# Substitutions in a minibinder against an acyl carrier protein

The target, an acyl carrier protein from an unclassified Paenibacillus: MDHNKIDSVLKPILLEVMREGTNIDEIREDTDLINDLALDSILIVNLFAELEEEFRISIRAKDLEQPILKEYRYLKQFVMEKISDDDGMAD

The starting binder, 93 residues long: SEEREEARRRFILEDAKLLFEIRLAVRKHGDRREVRRFRPGLLQARLRLEERGTYDRESLERILAPVLERAAEVNPAAAREARRAVEAALKAN

Co-folded model of the target and the binder:
């Protein structure tokens, strides 16, 4: 999956999870999703539920031990890695 | 201030991990419709957990009681798994 394609899907999902007023231009590669965009615990759970449904991936609670919400590019990389790992019966 | 922000981030992530574990327990023993109907209890838990800087048994059990009751309505096994997640969070804290 290329980066432009995932941005066009992932950024709208982030905007839907967040409160009104968040501009898509505020979502940059280094945007801190917790401190800059004010994600809280339940919004994080909702975000992951939406990601699981949209990309048909499985997210585990232990995945939160990684810094995937520290920057938008880390979340993007995490989603791309999950898609590759779940890419069916690979081979 | 930087130290305070990192502490807040850690508590947000610990809360999310716990709430996500509880959601997974409900999903394991119910269907997708029951998981979606479970969300209002998670919202109430969020509002209270994020105002705290620590986990203690009394507060965690009080705040999560409505969530655990909803899990038991789905399936008693879901509530047992959710309670185990609460115990694990208390031990890790």

The site spans target helix residues from Ser41 to Glu65 and loop residues including Asp32, Ile34 and Asp40. The binder meets it with two helices. All structures and outcomes come from a predictive model's assessment of the interface, not from measurement.

Each step makes a substitution in the parent sequence, the best binder so far, and is judged against it.

## Step 1

Problem: Binder Ala16, in helix 1, rests against target Ser41 and Ile44. Would changing alanine 16 to valine weaken predicted binding?

Solution: Yes, greatly. The model cannot place this variant reliably, perhaps because branched valine needs more room.

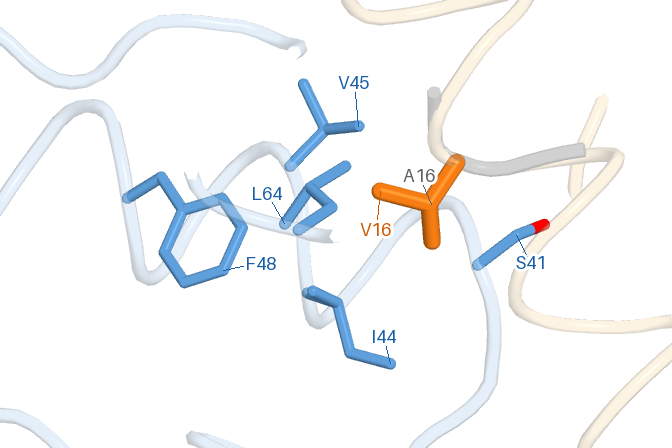
Alanine 16 (gray) to valine (orange), with target residues including Ser41 and Ile44 in blue. Each close-up shows one of several predicted models, with close polar atoms joined by dashes; only those that persist from model to model count as bonds in the text.

## Step 2

Problem: Binder Arg36, in helix 2, forms a salt bridge with target Glu53. Does arginine 36 to leucine weaken or strengthen the modelled grip?

Solution: It weakens it, leaving the binder's position uncertain. Leucine cannot pair with a charge, which may contribute.

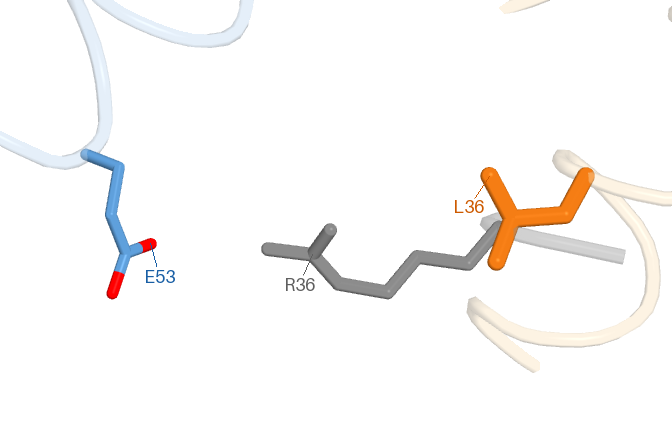
Arginine 36 to leucine, with target Glu53.

## Step 3

Problem: Binder Leu43, in helix 2, grazes target Ile42. True or false: leucine 43 to histidine changes predicted binding very little.

Solution: True, and the parent sequence stays. Histidine also just brushes Ile42. Binder Arg36 and Arg39 lose their salt bridges at no evident cost, so a lost bridge alone may not explain step 2.

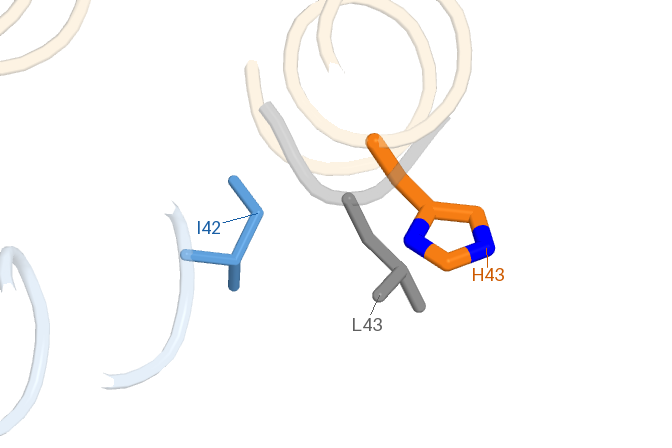
Leucine 43 to histidine, with target Ile42.

## Step 4

Problem: Binder Glu50, in helix 2, hydrogen-bonds to target Ser41 and lies against the like-charged Asp40. How does glutamate 50 to lysine affect predicted binding?

Solution: Negatively, most likely, and no dependable complex emerges. Lysine should suit Asp40 but cannot accept hydrogen bonds from Ser41, which may matter more.

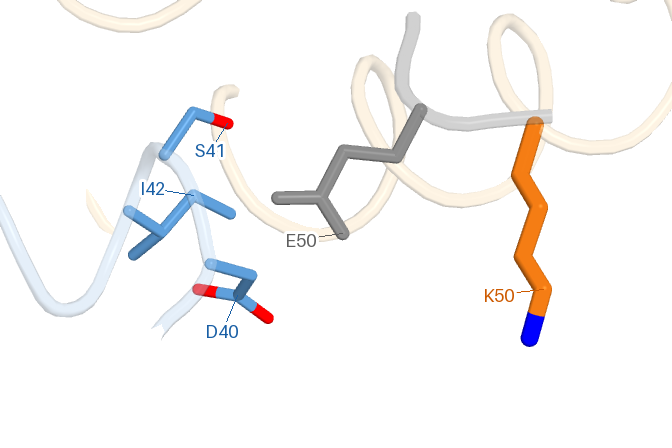
Glutamate 50 to lysine, with target Asp40, Ser41 and Ile42.

## Step 5

Problem: Binder Glu21, in helix 1, leans on target Ala61. Is glutamate 21 to valine expected to enhance or reduce affinity?

Solution: It is expected to reduce it. With no trustworthy placement, contacts offer no explanation, though valine generally suits helices less well.

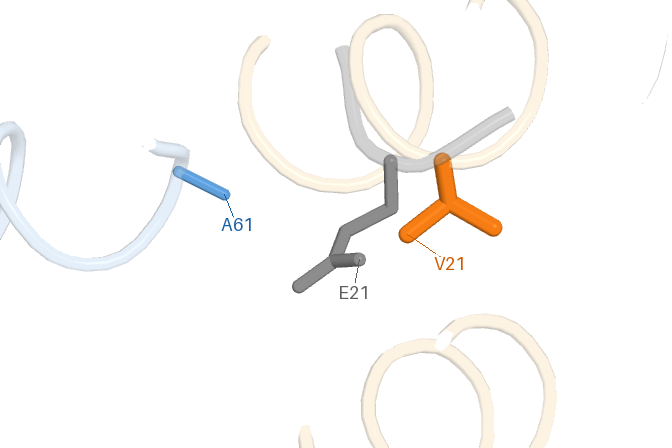
Glutamate 21 to valine, with target Ala61.

## Step 6

Problem: Binder Ala16 still sits against target Ser41 and Ile44. Would changing alanine 16 to leucine lower predicted affinity?

Solution: Yes, sharply, and the model finds no convincing arrangement. Leucine favors helices, so bulk is the likely fault it shares with valine.

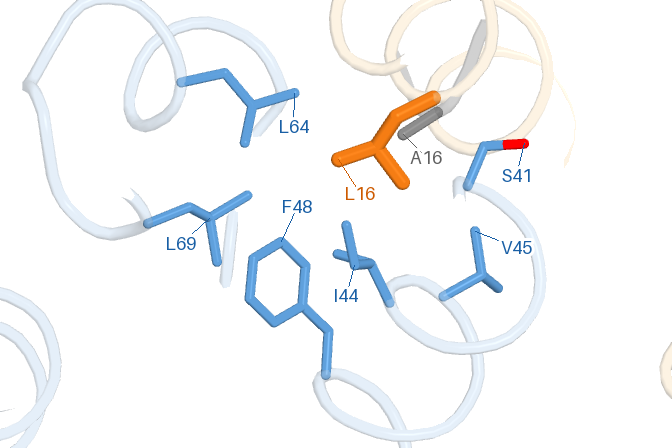
Alanine 16 to leucine, with target Ser41, Ile44, Phe48 and Leu64.

## Step 7

Problem: Binder Arg9, in helix 1, pairs with target Asp32, lies along Ile34 and approaches the like-charged Lys70. Does arginine 9 to glutamine loosen or tighten the modelled grip?

Solution: It loosens it greatly, leaving the docking in doubt. The Asp32 salt bridge probably outweighs any repulsion from Lys70.

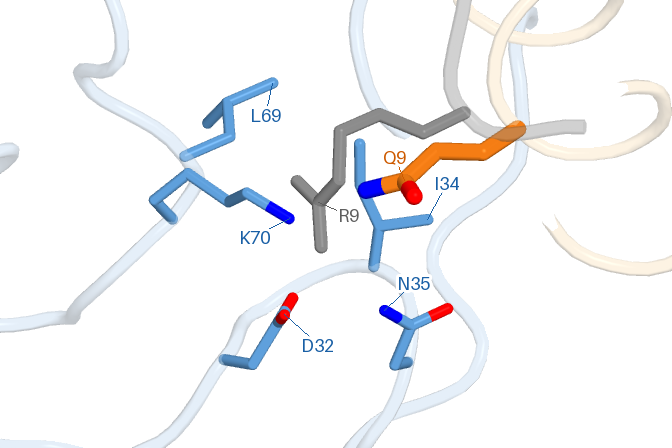
Arginine 9 to glutamine, with target Asp32, Ile34 and Lys70.

## Step 8

Problem: Binder Phe20, in helix 1, nestles among target Val45, Phe48, Ile59, Arg60 and Ala61. True or false: phenylalanine 20 to aspartate barely alters predicted binding.

Solution: False; it deteriorates, and the complex is poorly defined. A short, charged side chain presumably suits this largely nonpolar patch badly.

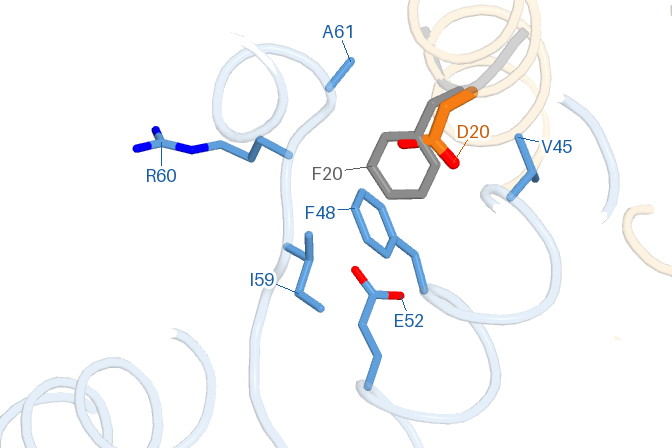
Phenylalanine 20 to aspartate, with target Val45, Phe48, Ile59 and Ala61.

## Step 9

Problem: Binder Arg46, in helix 2, presses on target Asp40 and Ile42, forming a salt bridge with Asp40. What impact does arginine 46 to serine have on predicted binding?

Solution: Strongly positive, most likely, and this becomes the parent sequence. Serine touches only Ile42, and binder Arg36 and Arg39 lose their bridges to target Glu53 and Glu50. These losses do not explain the gain; perhaps a smaller residue lets the helix settle better.

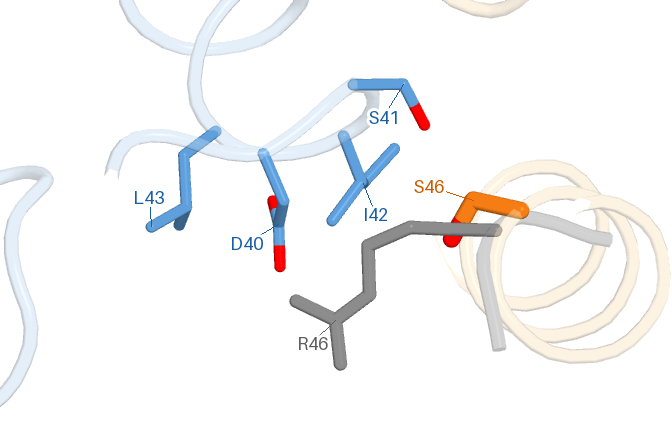
Arginine 46 to serine, with target Asp40, Ser41 and Ile42.

## Step 10

Problem: Binder Arg39, in helix 2, now only skims target Asn46. Is arginine 39 to tyrosine expected to raise or lower affinity?

Solution: It is expected to lower it greatly. Tyrosine finds no stable partner, and binder Ser46 leaves target Ile42, while binder Ile12 gains a backbone hydrogen bond to target Ser41. The ring may displace helix 2.

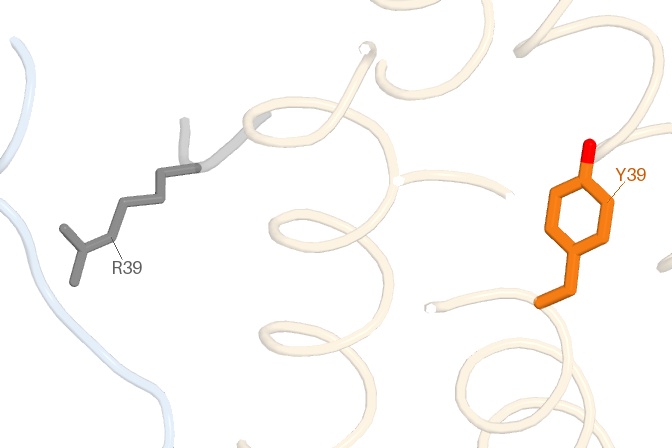
Arginine 39 to tyrosine, with the parent binder overlaid on the new pose and no target residue near enough to draw.

## Step 11

Problem: Binder Leu43 now rests firmly on target Ile42. Would the leucine 43 to proline variant be predicted to bind less well?

Solution: Yes, far less well. Proline makes no lasting target contact, although helix 1 gains contacts with target Ser41 and Lys70. Since histidine is tolerated in the earlier parent sequence, proline's tendency to distort helices is the likely cause.

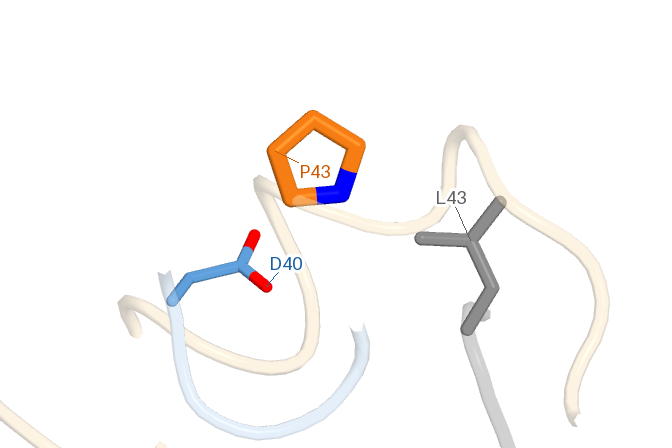
Leucine 43 to proline, with the parent binder overlaid on the new pose and target Asp40 drawn.

## Step 12

Problem: Binder Arg23, in helix 1, touches target Ala49 and forms a salt bridge with Glu52. Does arginine 23 to tyrosine weaken or strengthen the modelled grip?

Solution: It strengthens it, and the substitution joins Ser46 in the parent sequence. Tyrosine covers target Val45 and Ala49, and this nonpolar packing apparently more than repays the lost bridge.

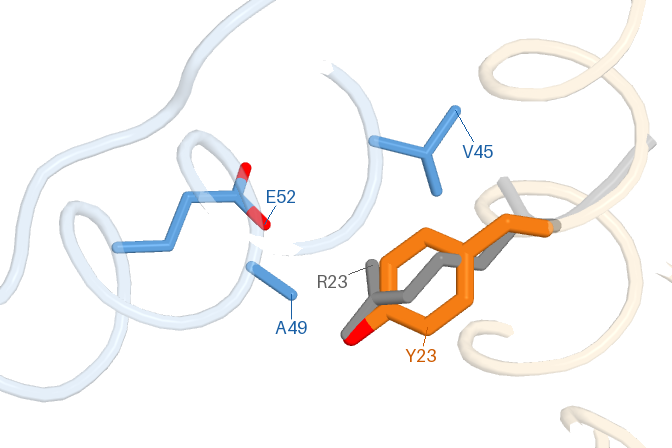
Arginine 23 to tyrosine, with target Val45, Ala49 and Glu52.

## Step 13

Problem: In this new parent sequence, Ala16 again meets target Ser41 and Ile44. True or false: alanine 16 to valine now changes predicted binding very little.

Solution: False; it deteriorates steeply. Valine additionally reaches target Phe48 and Leu64, and binder Arg36 and Arg39 regain their bridges. However, binder Lys17 loses target Ala61 and Glu65, and binder Phe20 loses target Arg60. The extra bulk seems to lever helix 1 out of place.

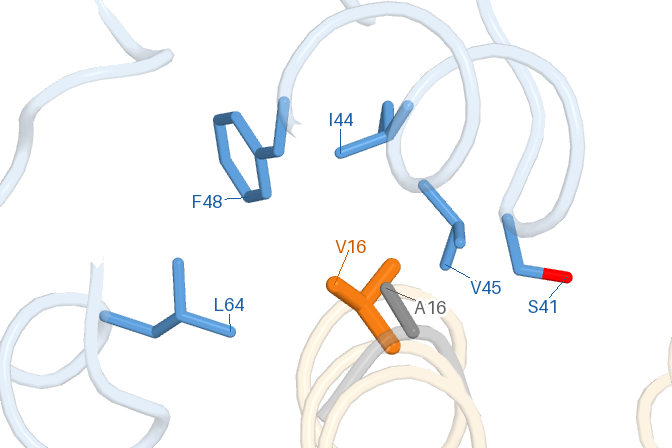
Alanine 16 to valine, with target Ser41, Ile44, Phe48 and Leu64.

## Step 14

Problem: Binder Phe20 still occupies the target patch around Val45 and Phe48. How would you describe the predicted impact of phenylalanine 20 to histidine?

Solution: Negative, most likely. Histidine keeps target Phe48 and Ala61 and hydrogen-bonds to the Ile59 backbone, but no longer lies against Val45 or Arg60. As with aspartate, a smaller, more polar residue probably covers the patch poorly.

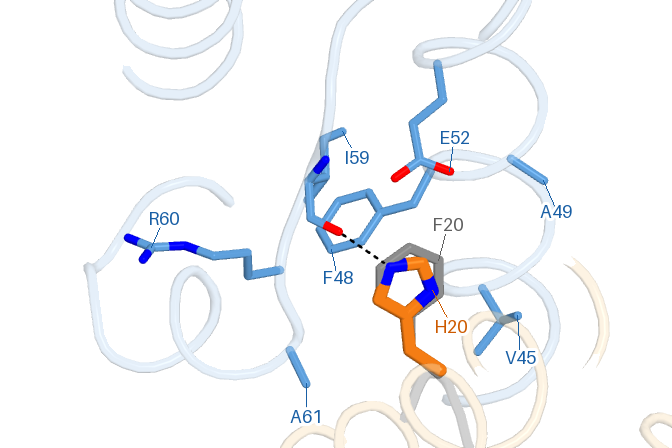
Phenylalanine 20 to histidine, with target Val45, Phe48, Ile59 and Ala61.

## Step 15

Problem: Binder Lys17, in helix 1, touches target Ala61 and pairs with Glu65. Is lysine 17 to arginine expected to enhance or reduce affinity?

Solution: Neither is expected, so lysine stays. Arginine keeps both interactions and also lies against Glu65, while binder Tyr23 slips off target Val45. Either long, positive side chain seems adequate.

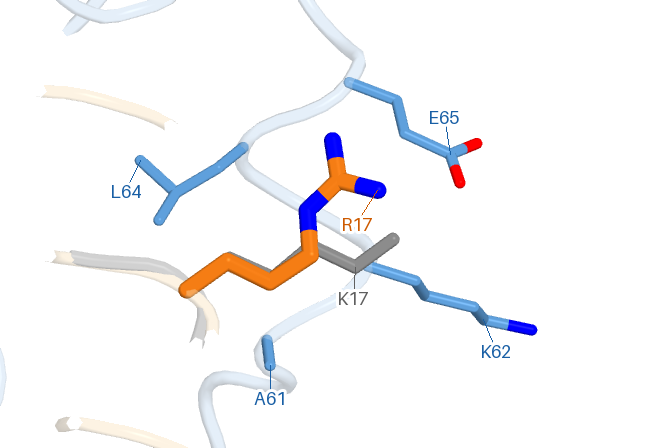
Lysine 17 to arginine, with target Ala61 and Glu65.

## Step 16

Problem: Binder Glu5, early in helix 1, hardly reaches target Asn35. Would changing glutamate 5 to arginine weaken predicted binding?

Solution: No, it remains about the same, and glutamate stays. Arginine settles against Asn35, but this peripheral contact seems to add little.

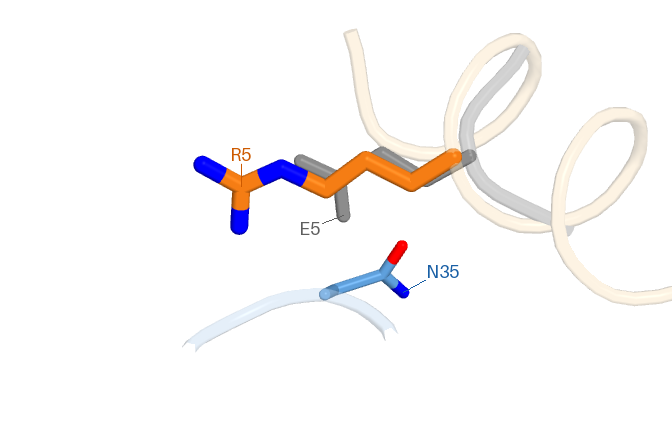
Glutamate 5 to arginine, with target Asn35.

## What the target asks of a binder

The best design carries arginine 46 to serine and arginine 23 to tyrosine. Its interface is modelled with confidence, and it is predicted to bind far better than the start.

Its sequence: SEEREEARRRFILEDAKLLFEIYLAVRKHGDRREVRRFRPGLLQASLRLEERGTYDRESLERILAPVLERAAEVNPAAAREARRAVEAALKAN

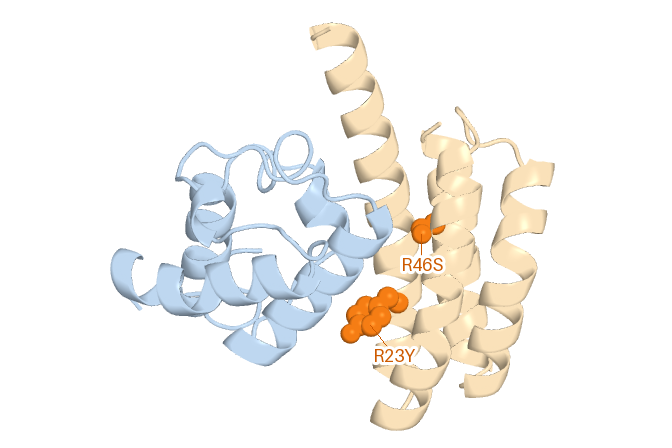
The final complex, with the target pale blue, the binder pale orange and the substituted side chains as orange spheres.

Helix 1 carries most of the interface. The predictions favor arginine at binder position 9 for target Asp32, small alanine at 16 against Ser41 and Ile44, and lysine or arginine at 17 for Glu65. They favor phenylalanine at 20 and tyrosine at 23 over the nonpolar surface around target Val45, Phe48 and Ala49. Binder Ile12 and Leu13, though untested, cover target Ile34.

On helix 2, they favor serine over arginine at 46, which joins Leu43 against target Ile42, and arginine at 39, which hydrogen-bonds to target Asn46 in the final model.

The predictions argue against bulk at binder position 16, smaller polar residues at 20, losing the charge at 9, tyrosine at 39 and proline at 43. In the starting binder they also disfavor valine at 21, leucine at 36 and lysine at 50. Overall, they appear to reward a close fit more than extra contacts or salt bridges.